The target was the membrane integrity-associated transporter subunit PqiC from a Deltaproteobacteria bacterium.

Target sequence: MRRPTIAAGLGALLLGACSPLAPRPDRSRFYVLTPLVLTDPTSSATLPGRRLALGLGPVNVPPYLDRPEVVTRVNPNELKPAGYDRWAEPLGTQIRGTLAMNLATLLKTDRVVAFPWYGGTALDYVVTVDVYAFERDPENRADLVARWLVKDGRAGTVLRAEETRLHEAAASETTADLVAALSRALGELSRAIASAIEGFRAQSLKAG

Starting nanobody, numbered sequentially along the chain: EVQLVESGGGLVQAGGSLRLSCVASGIDLSDYSTAWYRQPPGNERDWVATIVRDVTAYADSVKGRFTVSRDNAKNTLYLQMNSLEPEDTATYYCWDSEYLIWGQGTLVTVSS

A model of the two together, with the target as the first chain:
């Protein structure tokens, strides 16, 4: 057994206010997604008929995104979760809430109903979303990949199944600008879904 | 049952201030994203502000004038509106991300 050698550097440690043995303060920063804002209110013309009733299912995220950290994709095979930049609530919940608000705005309805909905709820359409990517890519863009379905609310038949891939440049390398870009990408996904629903509604009105 | 009830709306002159309240029951606001929206007469609902935990975000049109906050002990969401303009005239709604539920709304009228 060897005796530990006492270092002679004790005098230098008395000057260090930044001792590695001191507790570190919590430096976590929390981020929220923001919904889209319409820039031309007159372009939101009312669709004929009653207000839509939409069911919005749970938003599924893959296991690597089911974490509090904001994720960067360094290359196709490497991910880097941020050490201190975190989603303020579970990512799937944030995406669902933001989609609900975007769809409510785009489709001019306040009838977006969260899963599970109660028996007897009359829904015109049901939307489900599976997220495959929601991160910073190597080019400092927001990268959103999702598969989404629109189902007939009564019959449950799939009317549209589509994979959407979106990139939005972040204004800087800050996490705040990435989250703004992710919010914009989610806005564009919402527009694609709303456009599909408007098309089905128009077809339903002609057939009726 | 989950309810959101807004109050504090009214008539105010341009440049004035109002504080809106949203009291929640059946849900703990501290656990979820909550937001303020507004619907100007004849227009669609527009996002105003969001709060989750201590994180806030604002629409550009209200940034610097409006402040969203929450009192978790009272389970209440607030919107402090300063430097009000006639364009801020709207029915203001509180919204919850977990249940996707709106309150009934409170009317704010800003006169010139």
């Amino acid at each position: 057994m060897r005796r530990p050698t006492i270092a002679a550097g004790l005098g230098a440690l008395l000057l260090g206010a930044c001792s590695p043995l001191a507790p570190r303060p919590d430096r976590s920063r929390f981020y929220v997604l923001t919904p889209l804002v319409l820039t031309d209110p007159t372009s939101s013309a009312t669709l004929p008929g009653r207000r839509l009733a939409l069911g919005l299912g749970p938003v599924n995220v893959p296991p690597y995104l089911d974490r509090p950290e904001v994720v960067t994709r360094v290359n196709p095979n490497e991910l880097k979760p941020a050490g201190y930049d975190r989603w303020a609530e579970p990512l799937g919940t944030q995406i669902r809430g933001t989609l609900a608000m975007n769809l409510a705005t785009l489709l001019k309805t306040d009838r977006v109903v969260a899963f599970p909905w109660y028996g007897g709820t009359a829904l015109d359409y049901v939307v489900t979303v599976d997220v495959y990517a929601f991160e910073r890519d190597p080019e400092n863009r927001a990268d959103l990949v999702a598969r989404w379905l629109v189902k007939d609310g009564r019959a449950g038949t799939v009317l549209r199944a589509e994979e959407t891939r979106l990139h939005e440049a972040a204004a800087s390398e800050t996490t705040a600008d990435l989250v703004a870009a992710l919010s914009r990408a989610l806005g564009e996904l919402s527009r694609a879904i709303a456009s599909a629903i408007e098309g089905f509604r128009a077809q339903s009105l002609k057939a009726g | 049952e989950v309810q959101l009830v807004e109050s504090g709306g009214g008539l105010v002159q341009a440049g004035g201030s109002l504080r809106l309240s949203c009291v929640a029951s059946g849900i703990d606001l501290s656990d979820y994203s909550t937001a303020w929206y507004r619907q100007p007469p004849g227009n669609e609902r527009d996002w105003v502000a969001t709060i989750v935990r201590d994180v806030t975000a604002y629409a550009d049109s209200v940034k610097g004038r409006f402040t969203v906050s929450r009192d978790n002990a009272k389970n209440t969401l607030y919107l402090q509106m300063n430097s009000l303009e006639p364009e801020d005239t709207a029915t203001y709604y509180c919204w919850d991300s977990e249940y996707l539920i709106w309150g009934q709304g409170t009317l704010v009228t800003v006169s010139s």

All structures and changes in binding described here were predicted by computation, not measured.

## Step 1: W95S

The binder's W95, in CDR3, rested against the target's helical residues G97 and M101. Carrying W95S, the binder was predicted to interact far more weakly than the starting design, which remained the running best. No reliable binding arrangement emerged. Glycine leaves room on a helix surface for a broad ring, and serine was probably too small and polar to cover that patch.

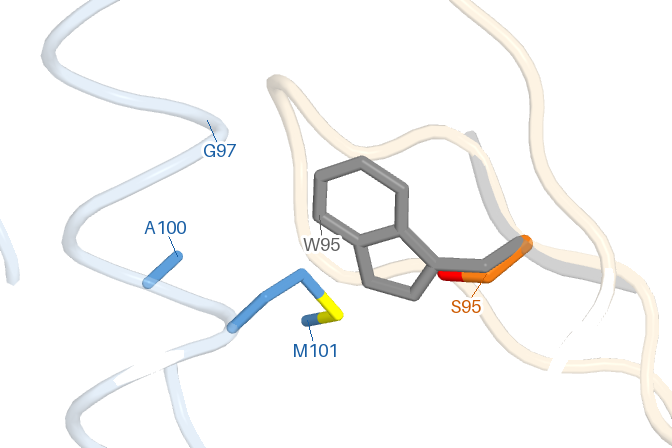
W95S overlaid on the earlier pose near target G97, A100 and M101, with the old side chain gray, the new one orange and target residues blue. In every panel, a dashed line is a polar contact in that particular model; the text follows the consensus of the predictions, so the two can differ.

## Step 2: S33G+V52L

The binder's S33, in CDR1, formed a backbone hydrogen bond to target E89, while its V52, in CDR2, lay against target V32, A88 and E89. With S33G+V52L applied, predicted binding fell sharply, and the pair was discarded. The variant could not be placed with confidence. Glycine may have loosened the loop, or leucine may have crowded its site.

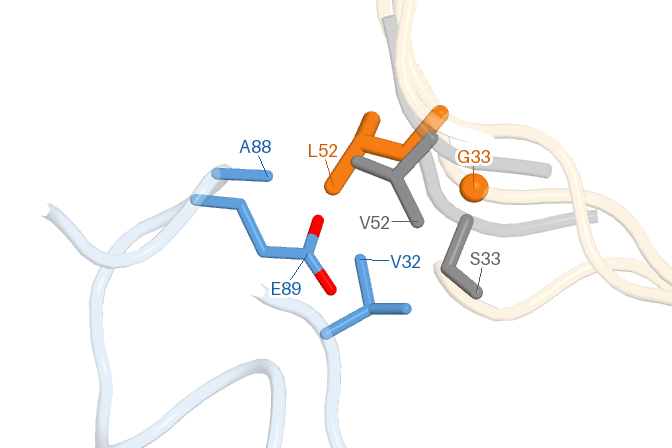
S33G+V52L with target V32, A88 and E89.

## Step 3: V52Q+L100E

Binder V52 was replaced together with L100, a CDR3 residue touching target L56, A100 and A114. The modelled V52Q+L100E variant looked like a much worse binder than the running best and was dropped. Its placement was uncertain. Burying a carboxylate among nonpolar side chains would be costly, although the longer glutamine could also have been responsible.

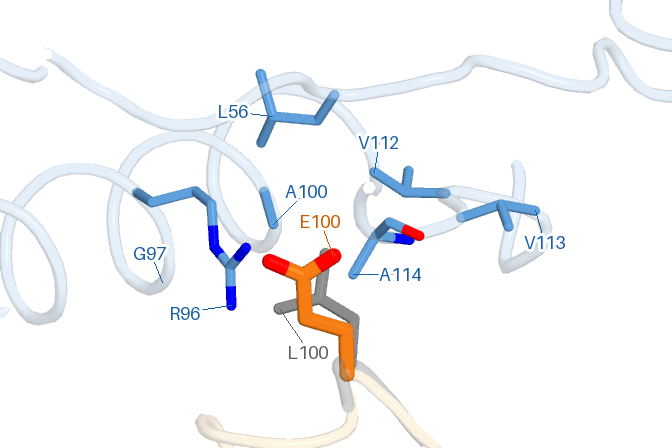
L100E overlaid on the earlier pose beside target L56, R96, G97, A100 and V112 to A114.

## Step 4: R53E+W95I

The binder's R53, in CDR2, leaned on target F30 and A88, and its W95 covered target G97 and M101. Carrying R53E+W95I, the computed complex appeared far less stable than the running best, which was retained. No dependable structure resulted. Isoleucine lacks tryptophan's flat face, and glutamate is a poorer partner than arginine for an aromatic ring, so either could have contributed.

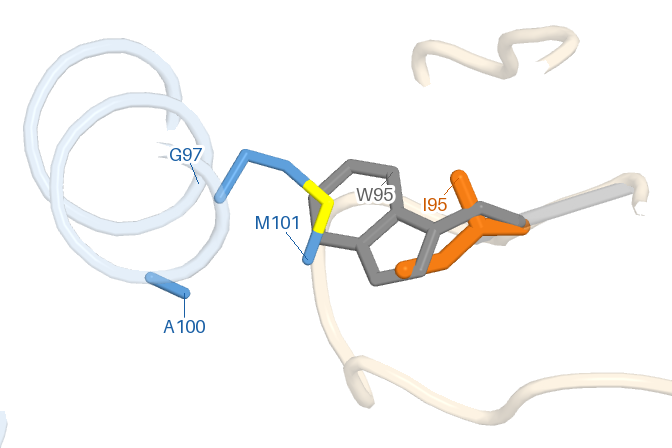
W95I overlaid on the earlier pose near target G97, A100 and M101.

## Step 5: V52K+W95M

This step altered binder V52, next to target V32, A88 and E89, and binder W95, over target G97 and M101. With V52K+W95M engineered in, the nanobody was predicted to be a much looser partner and was set aside. Its orientation was unresolved. Lysine may have been too long for its site, and flexible methionine may have been a poor replacement for a rigid ring.

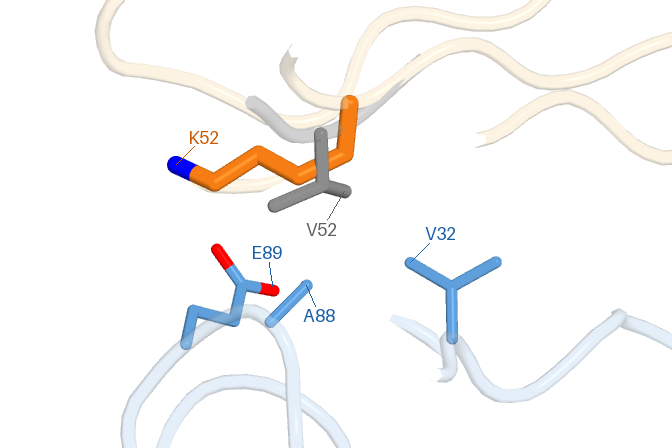
V52K with target V32, A88 and E89.

## Step 6: S33K

Binder S33, with its backbone hydrogen bond to target E89, became lysine. The predicted verdict on S33K was no appreciable difference, so the running best stood. The lysine only grazed target L33, E89, Q94 and T98, and binder R53 lost contact with target A88. A long side chain apparently fitted here but found no firm hold in this design.

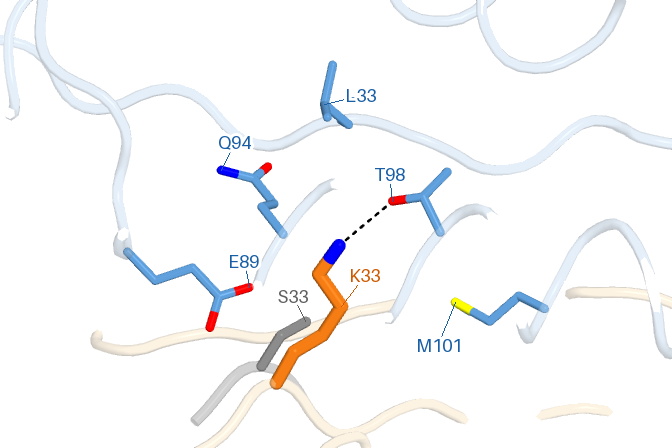
S33K among target L33, E89, Q94, T98 and M101.

## Step 7: V52Y+A57Q

Binder V52 sat against target V32, A88 and E89, while A57, also in CDR2, brushed target V32 and T34. Carrying V52Y+A57Q, the binder formed a far weaker predicted interaction than the running best, and neither substitution was kept. No trustworthy complex was obtained. Every enlargement of position 52 had now fared badly, suggesting limited space, although each came with a second substitution.

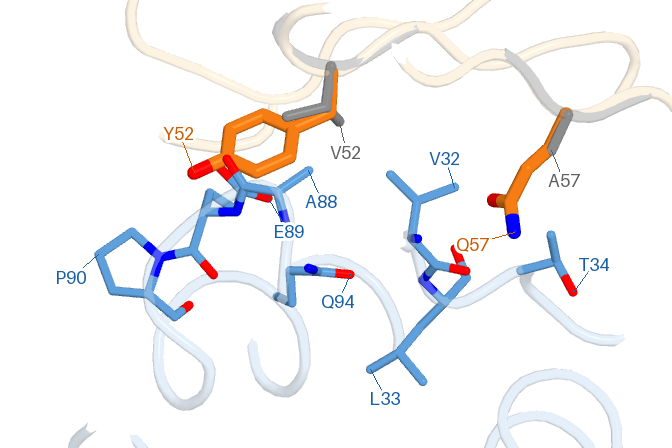
V52Y+A57Q overlaid on the earlier pose near target V32 to T34, A88 to P90 and Q94.

## Step 8: E98Q

The binder's E98, in CDR3, made a salt bridge and a backbone hydrogen bond with target R96. With E98Q applied, predicted binding went up, and the variant became the running best. Glutamine kept the hydrogen bond but gave up the salt bridge, so the contacts alone did not explain the gain. Possibly the ion pair had not repaid the cost of stripping water from the carboxylate.

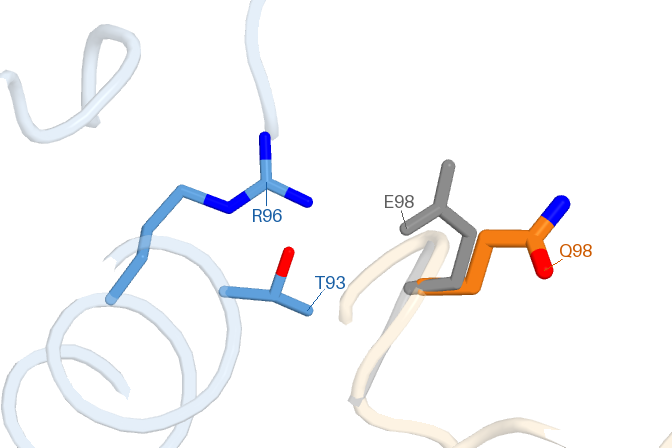
E98Q with target T93 and R96.

## Step 9: V55A+L100V

Binder V55, in CDR2, contacted target F30 and V32, and binder L100 now touched target A100 and A114. The V55A+L100V variant looked, in prediction, like a much worse binder than the running best and was abandoned. Its position on the target was unreliable. Both substitutions shortened nonpolar side chains, plausibly leaving gaps at separate hydrophobic patches.

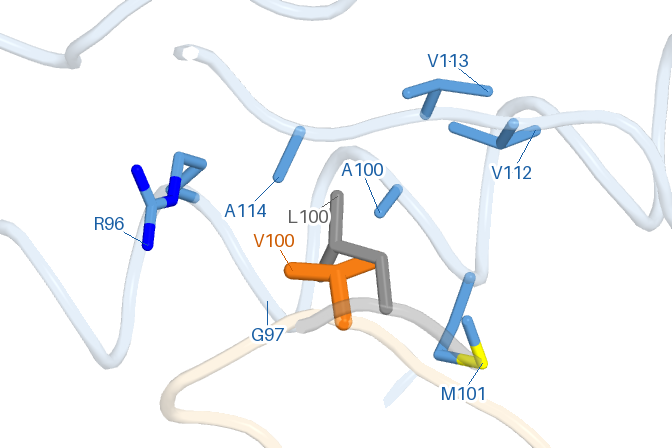
L100V near target R96, G97, A100, M101 and V112 to A114.

## Step 10: W95Y

Binder W95, still lying across target G97 and M101, was exchanged for a smaller aromatic residue. Carrying W95Y, the modelled complex appeared less stable than the running best, so tryptophan stayed. Tyrosine held on to target M101 but lost G97. The decline was milder than with serine, suggesting that a single ring did part of the job while the fused rings covered the helix better.

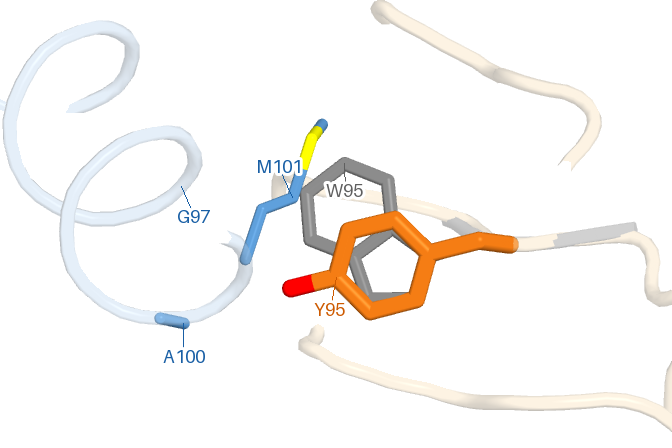
W95Y with target G97, A100 and M101.

## Step 11: S33A+Y99L

Binder S33 had its backbone hydrogen bond to target E89, and binder Y99, in CDR3, lightly touched target A114. With S33A+Y99L engineered in, the nanobody was predicted to be an essentially unchanged partner, and the pair was not adopted. Alanine preserved the backbone bond, and leucine remained marginal to target A114. Neither original side chain seemed essential.

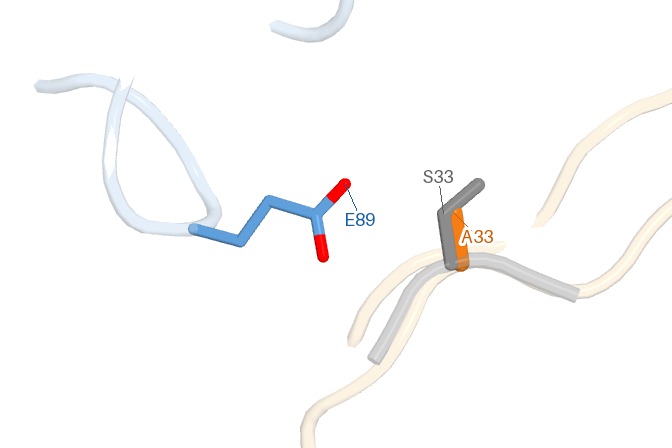
S33A with target E89.

## Step 12: D31K+V52A

The binder's D31, in CDR1, skimmed target E89, while its V52 pressed on target V32, A88 and E89. The predicted verdict on D31K+V52A was better, making it the running best. Lysine had no persistent target contact, and alanine only brushed target V32 and A88. Removing a negative charge near target E89 may have eased repulsion, or the smaller residue at 52 may have relieved crowding. The two effects could not be separated.

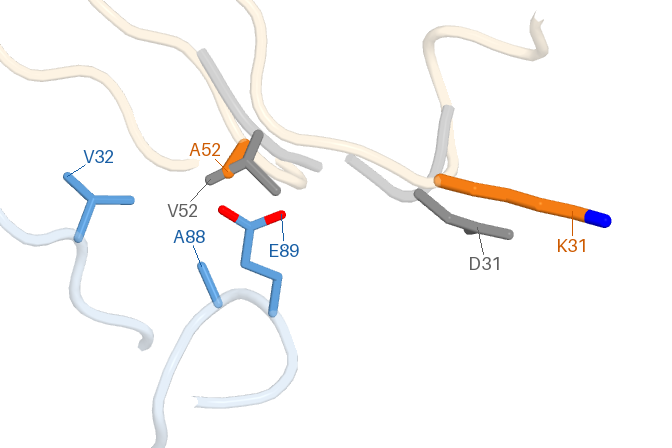
D31K+V52A with target V32, A88 and E89.

## Step 13: S97D+L100F

In CDR3, binder S97 lay at the fringe of target E89 and R96, and binder L100 contacted target A100 and A114. Carrying S97D+L100F, the binder was predicted to interact far more weakly than the running best, and the pair was rejected. No convincing arrangement was found. Aspartate might have been repelled by target E89, but this step alone could not distinguish its effect from that of phenylalanine.

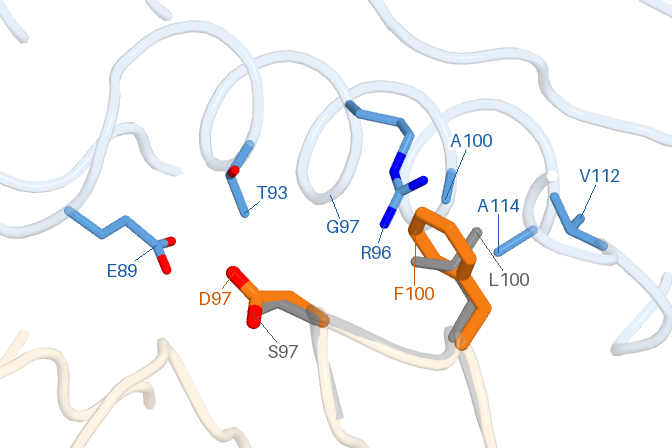
S97D+L100F overlaid on the earlier pose near target E89, T93, R96, G97, A100, V112 and A114.

## Step 14: S33K+L100F

Binder S33 still bonded through its backbone to target E89, and binder L100 still met target A100 and A114. With S33K+L100F applied, predicted binding went up, giving a new running best.

Phenylalanine reached target L56, R96, A100, V112, V113 and A114, apparently filling a largely nonpolar pocket between helix and strands. Lysine kept the backbone bond to target E89, lay along Q94, and hydrogen-bonded to T98 and the L33 backbone. In the framework, binder E44 gained contact with target L38 and a salt bridge to K108, while binder R45 stopped packing against target D110. Neither substitution could take sole credit, but the result made S97D the likelier liability in step 13.

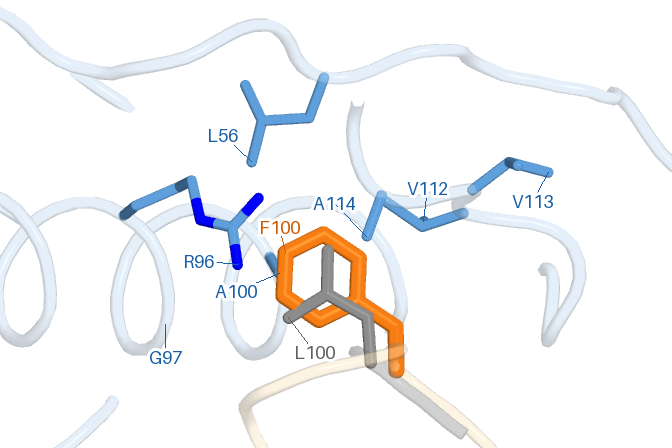
L100F among target L56, R96, G97, A100 and V112 to A114.

## Step 15: S97D+F100Y

Binder S97 now made a backbone hydrogen bond to target R96, and binder F100 occupied the pocket lined by target L56, A100 and V112 to A114. The modelled S97D+F100Y variant looked like a much worse binder than the running best and was discarded. Its binding geometry was uncertain. Both variants containing S97D had fared badly, again implicating aspartate, although burying tyrosine's hydroxyl could have added a penalty.

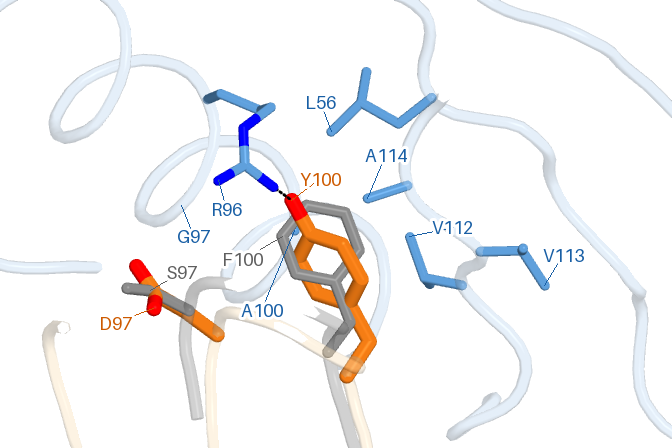
S97D+F100Y with target L56, R96, G97, A100 and V112 to A114.

## Step 16: Y32F+K33R

In CDR1, binder Y32 grazed target E89, while binder K33 engaged target L33, E89, Q94 and T98. Carrying Y32F+K33R, the computed complex appeared about as stable as the running best, which was kept. Phenylalanine made no lasting contact. Arginine formed a salt bridge with target E89, touched G97, and hydrogen-bonded to T98 and the backbones of L33 and Q94. Either long basic residue seemed to suit this polar site, with no net benefit evident from the added salt bridge.

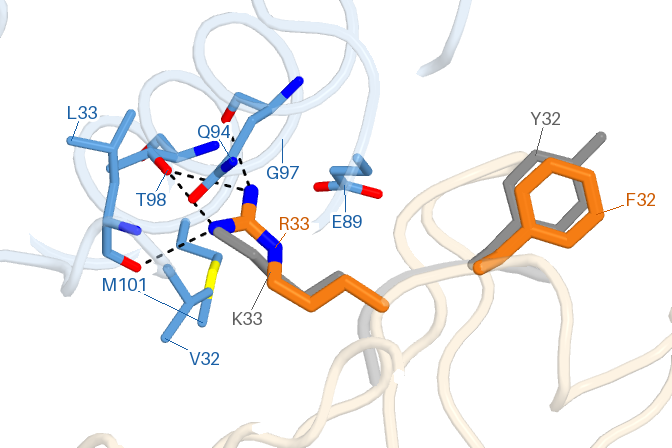
Y32F+K33R with target V32, L33, E89, Q94, G97, T98 and M101.

## Step 17: V55K+W95Y

Binder V55 rested on target F30 and V32, and binder W95 on target G97 and M101. With V55K+W95Y engineered in, the nanobody was predicted to be a far looser partner and was dropped. It could not be docked reliably. W95Y alone had cost less in an earlier design, so a charge on the nonpolar strand patch probably compounded the loss.

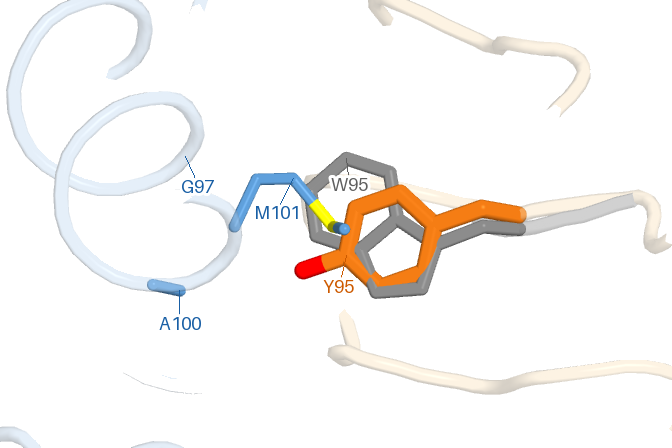
W95Y near target G97, A100 and M101.

## Step 18: R53Q+W95R

Binder R53 contacted target F30 and A88, and binder W95 covered target G97 and M101. The predicted verdict on R53Q+W95R was far worse, leaving the running best in place. No well-defined complex emerged. Arginine at 95 brought charge to a nonpolar surface and may have been the main problem, although glutamine's share was unknown.

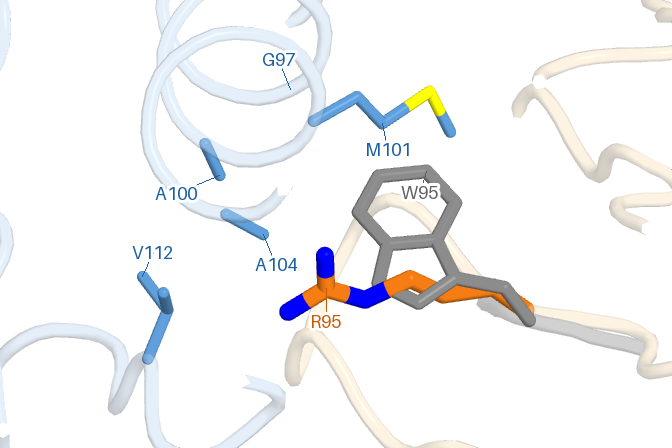
W95R with target G97, A100, M101, A104 and V112.

## The final design

The best design overall came from step 14 and carried D31K+S33K+V52A+E98Q+L100F. It was predicted to bind far better than the starting nanobody, with a confidently modelled interface.

Final sequence: EVQLVESGGGLVQAGGSLRLSCVASGIDLSKYKTAWYRQPPGNERDWVATIARDVTAYADSVKGRFTVSRDNAKNTLYLQMNSLEPEDTATYYCWDSQYFIWGQGTLVTVSS

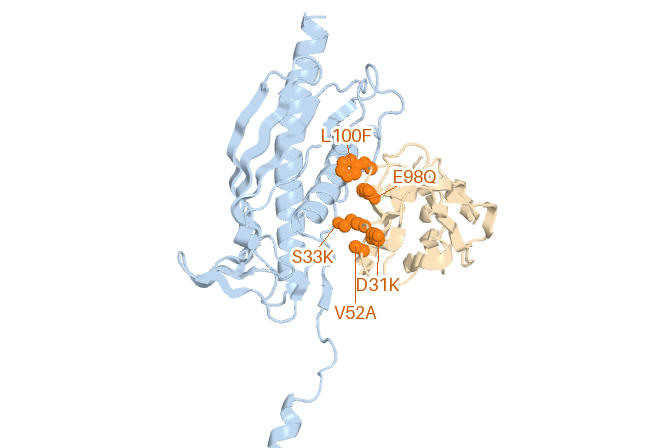
The final complex, with the target pale blue, the binder pale orange and side chains differing from the start as orange spheres.

## What the predictions favored

The predictions favored aromatic CDR3 residues against the target's helix and neighboring strands. Tryptophan at binder position 95 covered target G97 and M101, and every variant replacing it fared worse. Phenylalanine at binder position 100 filled the pocket around target L56, A100 and V112 to A114. Beside target R96, backbone hydrogen bonds from binder S97 and Q98 sufficed, with neutral glutamine preferred to glutamate at 98.

A long basic side chain at binder position 33 suited the polar site around target E89, Q94 and T98. In CDR2, the favored design had a small residue at 52 and kept R53 and V55 against target F30 and its neighbors. The binder's framework extended the interface, with Y37 on target M101, W47 on target T34, P35 and V37, W102 on target D110, and G42 to E44 along target L38, P41, S43 and K108.

The clearest thing to avoid was replacing binder W95. On the less certain evidence of paired substitutions, the predictions also disfavored residues larger than valine at binder position 52, aspartate at 97, loss of arginine at 53, and smaller or charged side chains at 55 and 100.